# Side-chain swaps in a minibinder against a Leifsonia DUF1931 protein

The target is a DUF1931 domain-containing protein from Leifsonia, possibly a single domain of it. Its largely helical site draws on three stretches: positions 63 to 69, 117 to 125, and 138 to the chain's end.

Target sequence: MHLIGIAAFERFFSAAGLEIDKNDLRRFDDFISDKVADLVETAVGNAQASGRDVVEPQDLPITAGLRESIHAFGRVGETVSLDAILEQLGRRSTPALPLSDEATAELPQIAGGIGVALARSFRVLDESLKTPQPTHWDKATRIFGMLL

The starting design is a 69-residue minibinder: SRLSPSTRRSLRRLRRGLERLIDEDPGFISEEEAVALGLHLFHALPDPENREEIEREIKRAYREIARRQ

All structures and binding effects here are computed, not measured. Each variant changes the binder and is compared with the running best, initially the starting design.

## 1. What happens with H to N at position 40?

The variant is predicted to bind worse and cannot be placed confidently. The binder's H40 hydrogen-bonds to the backbone of target A117 and rests against R120 and V124. Asparagine is also polar, but probably cannot replace the ring's reach and surface.

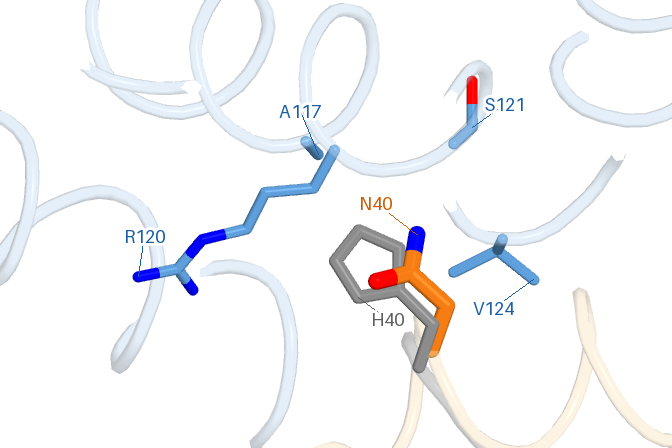
H to N at position 40 beside target A117, R120, S121 and V124, with the old side chain gray, the new orange and target residues blue. Each close-up shows one of several predicted models, with close polar atoms joined by dashes; only those that persist from model to model count as bonds in the text.

## 2. What about F to V at position 42?

Predicted binding stays about the same. The binder's F42 lies against target L147, whereas valine only grazes target A64 and G65. The aromatic ring appears dispensable.

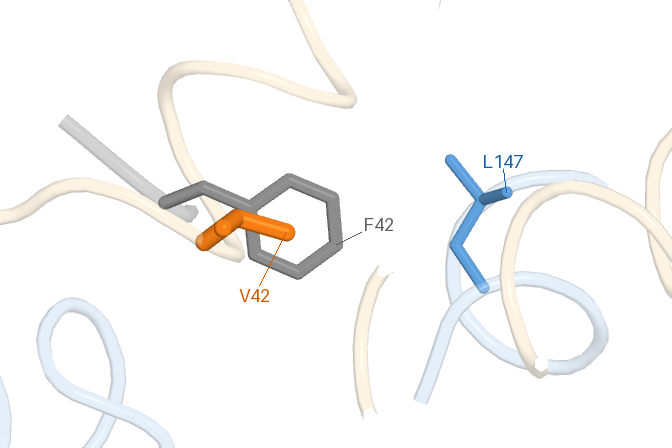
F to V at position 42, with target L147.

## 3. How do E to I at position 33 and L to A at position 37 fare together?

This is a poorer predicted binder, with no reliable pose. The binder's E33 forms a salt bridge with target K139, and its L37 nestles against target S121, L125 and I143. Losing the charge, the nonpolar bulk or both could be responsible.

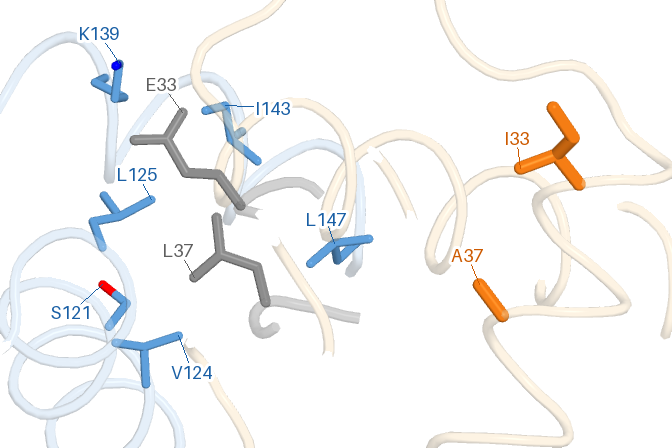
The swaps at 33 and 37, overlaid on the earlier pose, with target L125, K139 and I143.

## 4. What does L to I at position 41 do?

Predicted binding is essentially unchanged. Isoleucine keeps leucine's contacts with target F144 and L147 and adds I143, but lacks its backbone hydrogen bond to target G65. This hydrophobic patch seems to accept either shape.

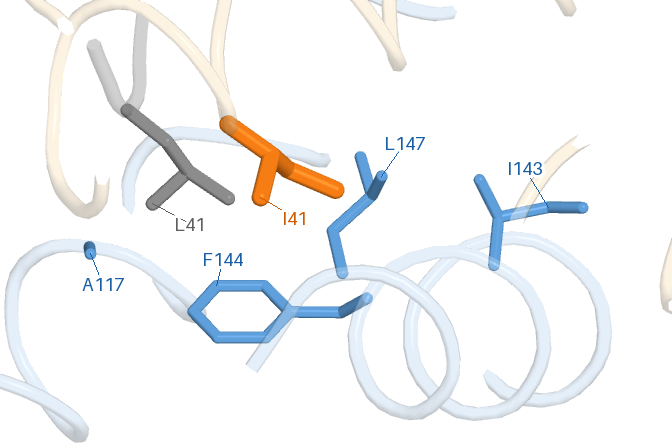
L to I at position 41, with target I143, F144 and L147.

## 5. What follows from D to R at position 23 with F to M at position 42?

The pair is predicted to bind better and becomes the running best. Position 23 has no lasting target contact either way, methionine meets target L147 as phenylalanine does, and binder E24 loses its salt bridge to target R142. These contacts do not explain the gain, and neither swap can be credited alone.

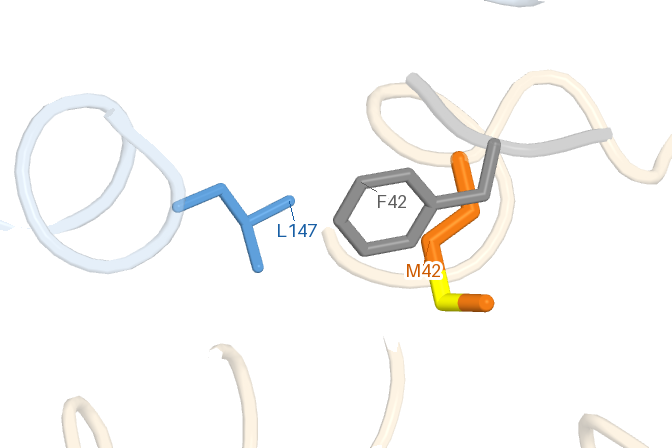
F to M at position 42, with target L147.

## 6. How does D to Y at position 25 fare?

It gives a poorer predicted binder. The binder's loop residue D25 makes no persistent target contact, while tyrosine leans on target R142 and hydrogen-bonds to it. The added contacts leave the decline unexplained.

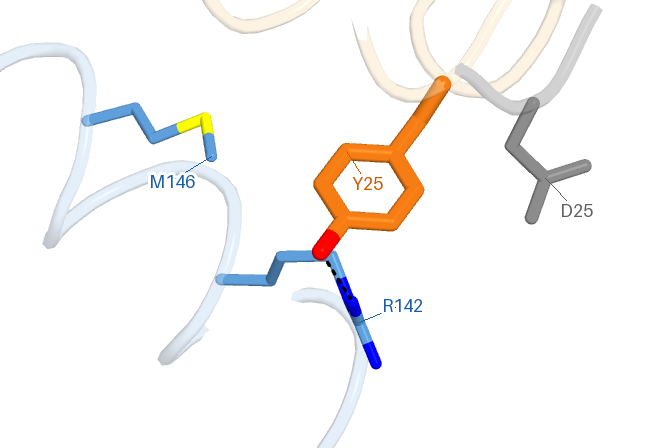
D to Y at position 25, with target R142 and M146.

## 7. What comes of E to R at position 33?

The variant is predicted to bind worse, and its placement is uncertain. Glutamate touches target L125 and pairs with target K139. Arginine would set a positive charge beside that lysine, plausibly turning attraction into repulsion.

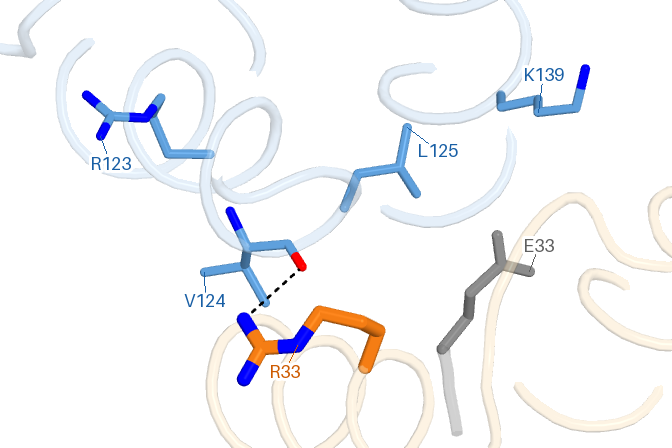
E to R at position 33, with target L125 and K139.

## 8. What about L to A at position 18 with I to N at position 29?

Together they make a far poorer predicted binder, without a dependable pose. The binder's L18 brushes target M146, and its loop residue I29 sits against target I143. Both swaps remove nonpolar surface, which might weaken the interface or the binder's own fold, but their effects cannot be separated.

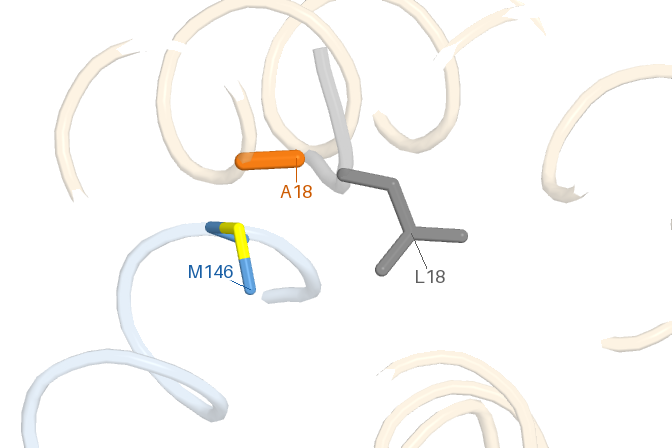
L to A at position 18, with target M146.

## 9. What does H to Q at position 43 do?

With glutamine, the design is predicted to bind worse. Histidine rests on target G65 and hydrogen-bonds to its backbone, while glutamine holds no consistent contact. The rigid ring may position its polar group more effectively.

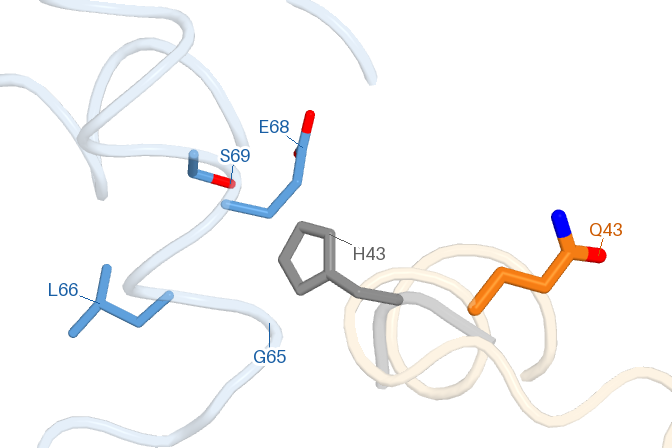
H to Q at position 43, with target G65, L66, E68 and S69.

## 10. What happens with G to A at position 38?

This variant is predicted to bind far better and becomes the running best. Glycine has no regular target contact, and alanine only skims target I143 and L147. Nearby, binder I29 and L37 gain contact with target K139, and L37 also reaches target A140. Alanine favors helices, so it may steady the binder's second helix and help seat its neighbors.

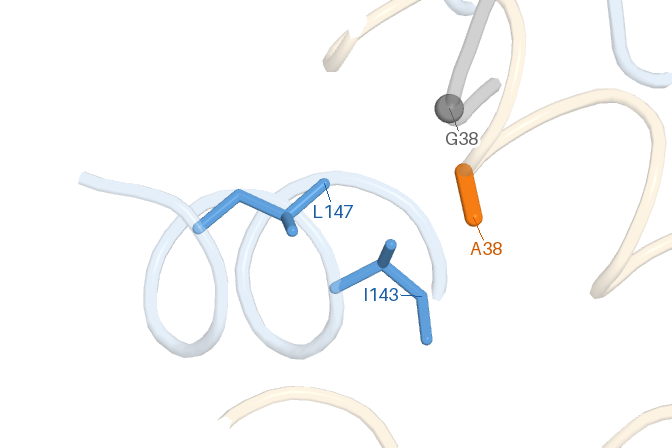
G to A at position 38, with target I143 and L147.

## 11. And G to R at position 17?

The result is a far poorer predicted binder that cannot be positioned reliably. G17, in the binder's first helix, just meets target M146. A long, charged side chain may not fit there.

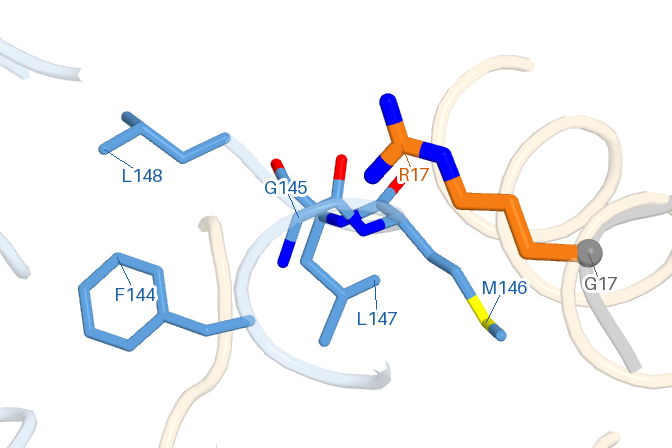
G to R at position 17, overlaid on the earlier pose, with target M146, L147 and L148.

## 12. How does F to L at position 28 fare?

It is predicted to bind far worse, with no trustworthy pose. The binder's loop residue F28 lies against target D138 and K139. Leucine is hydrophobic too, so the ring's broad, flat face is probably what matters.

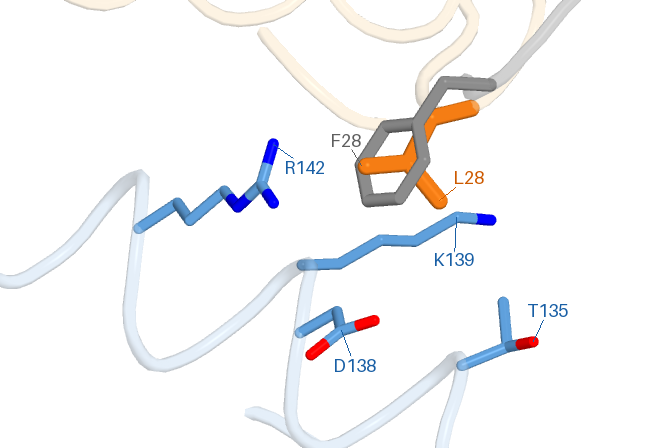
F to L at position 28, with target D138, K139 and R142.

## 13. What comes of G to W at position 17?

Tryptophan makes a far poorer predicted binder, again of uncertain placement. Since a charged and an aromatic replacement both fare badly, bulk is the likelier problem where glycine approaches target M146.

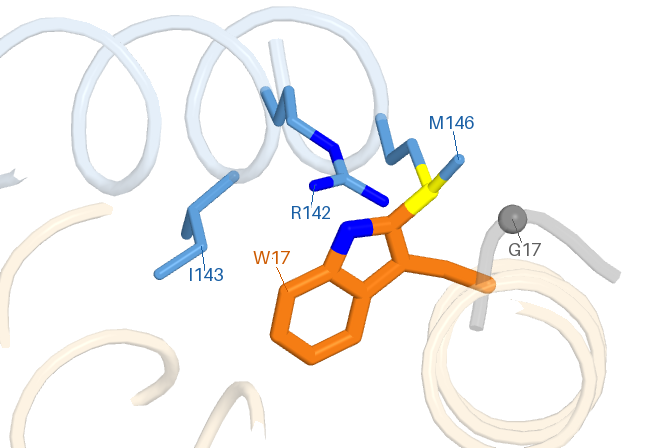
G to W at position 17, with target R142, I143 and M146.

## 14. What follows from E to Q at position 33 with L to V at position 37?

The combination is predicted to bind far worse, and no convincing pose emerges. Glutamine cannot form glutamate's salt bridge with target K139. Valine is shorter than leucine, which spans target S121, L125, K139, A140 and I143. This variant alone cannot divide the blame.

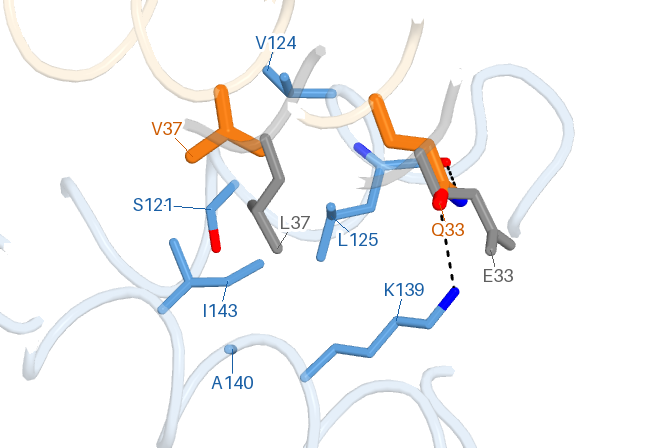
The swaps at 33 and 37, with target S121, L125, K139 and I143.

## 15. What does P to I at position 46 do?

It yields a far better predicted binder, the new running best. Proline only grazes target T63, whereas isoleucine makes a backbone-to-backbone hydrogen bond with target G65. Proline lacks a backbone NH, so supplying one may explain the gain.

Elsewhere, binder A44 gains contact with target A117. Target L147 gains binder L14 but loses binder L41, and binder R13 shifts its hydrogen bond from the backbone of target L148 to that of L147.

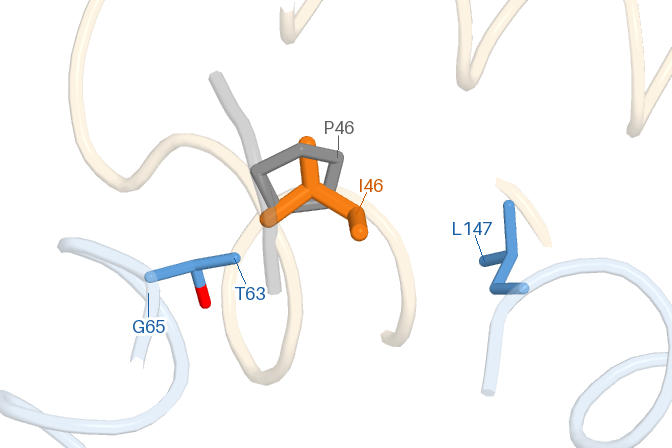
P to I at position 46, with target T63, G65 and L147.

## 16. What about A to L at position 44?

This variant is predicted to bind far worse. Leucine still touches target A117 but loses alanine's backbone hydrogen bonds to target L66 and S69. Binder H40 also leaves target R120, and binder P48 leaves target G65 and E68. The larger side chain probably wedges the partners apart.

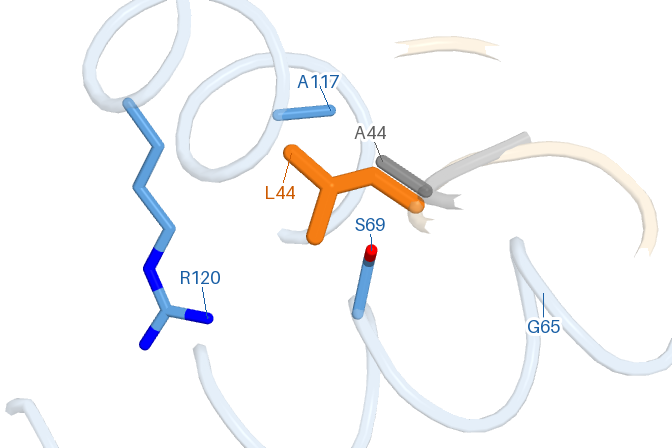
A to L at position 44, with target G65, S69, A117 and R120.

## 17. What happens with L to M at position 18?

Little changes in predicted binding. Leucine now rests against target M146, which methionine only brushes, so close contact here seems optional.

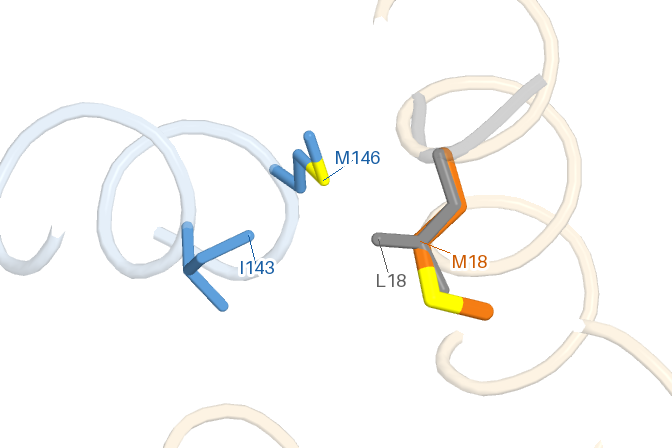
L to M at position 18, with target I143 and M146.

## 18. How does L to V at position 37 fare alone?

It is predicted to bind about as well. Valine keeps target L125 and I143 but gives up S121, K139 and A140, while binder L41 gains target A117. This points to the glutamine at 33 as the main problem in variant 14, although the running best has changed since.

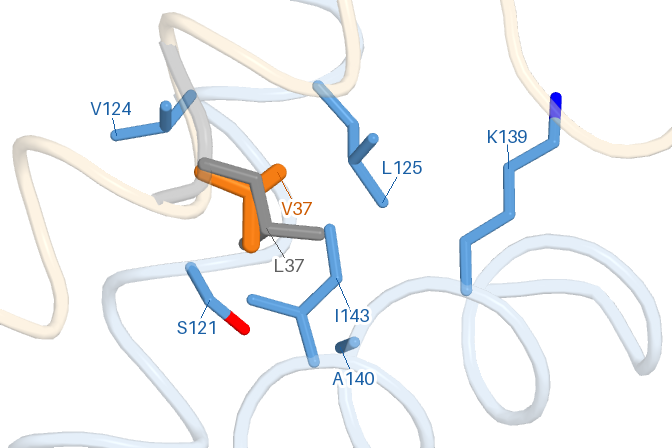
L to V at position 37, with target S121, L125, A140 and I143.

## What does this target want from a binder?

The best design is variant 15, a far better predicted binder than the start, with a confidently modelled interface. It carries D to R at position 23, G to A at position 38, F to M at position 42 and P to I at position 46.

Final sequence: SRLSPSTRRSLRRLRRGLERLIREDPGFISEEEAVALALHLMHALIDPENREEIEREIKRAYREIARRQ

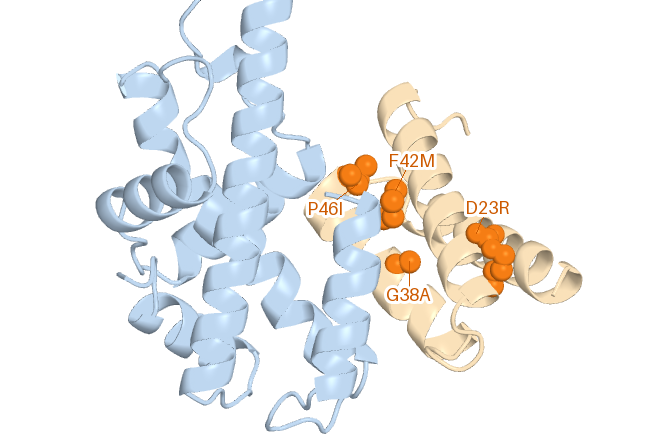
The final complex, target pale blue and binder pale orange, with side chains that differ from the start as orange spheres.

The predictions favor a hydrophobic core, with binder positions 14, 21, 37, 41 and 45 covering target L125, I143, F144, M146 and L147. Similar nonpolar residues are tolerated at 18, 37 and 41, and 42 need not be aromatic. Around this core they favor phenylalanine at 28, glutamate at 33 facing target K139, and histidines at 40 and 43.

They also favor alanine at 38, a small residue at 44 and isoleucine at 46, with the binder's backbone hydrogen-bonding to target G65, L66 and S69. They disfavor bulk at 17 or 44, tyrosine at 25, losing the negative charge at 33, glycine at 38 and proline at 46.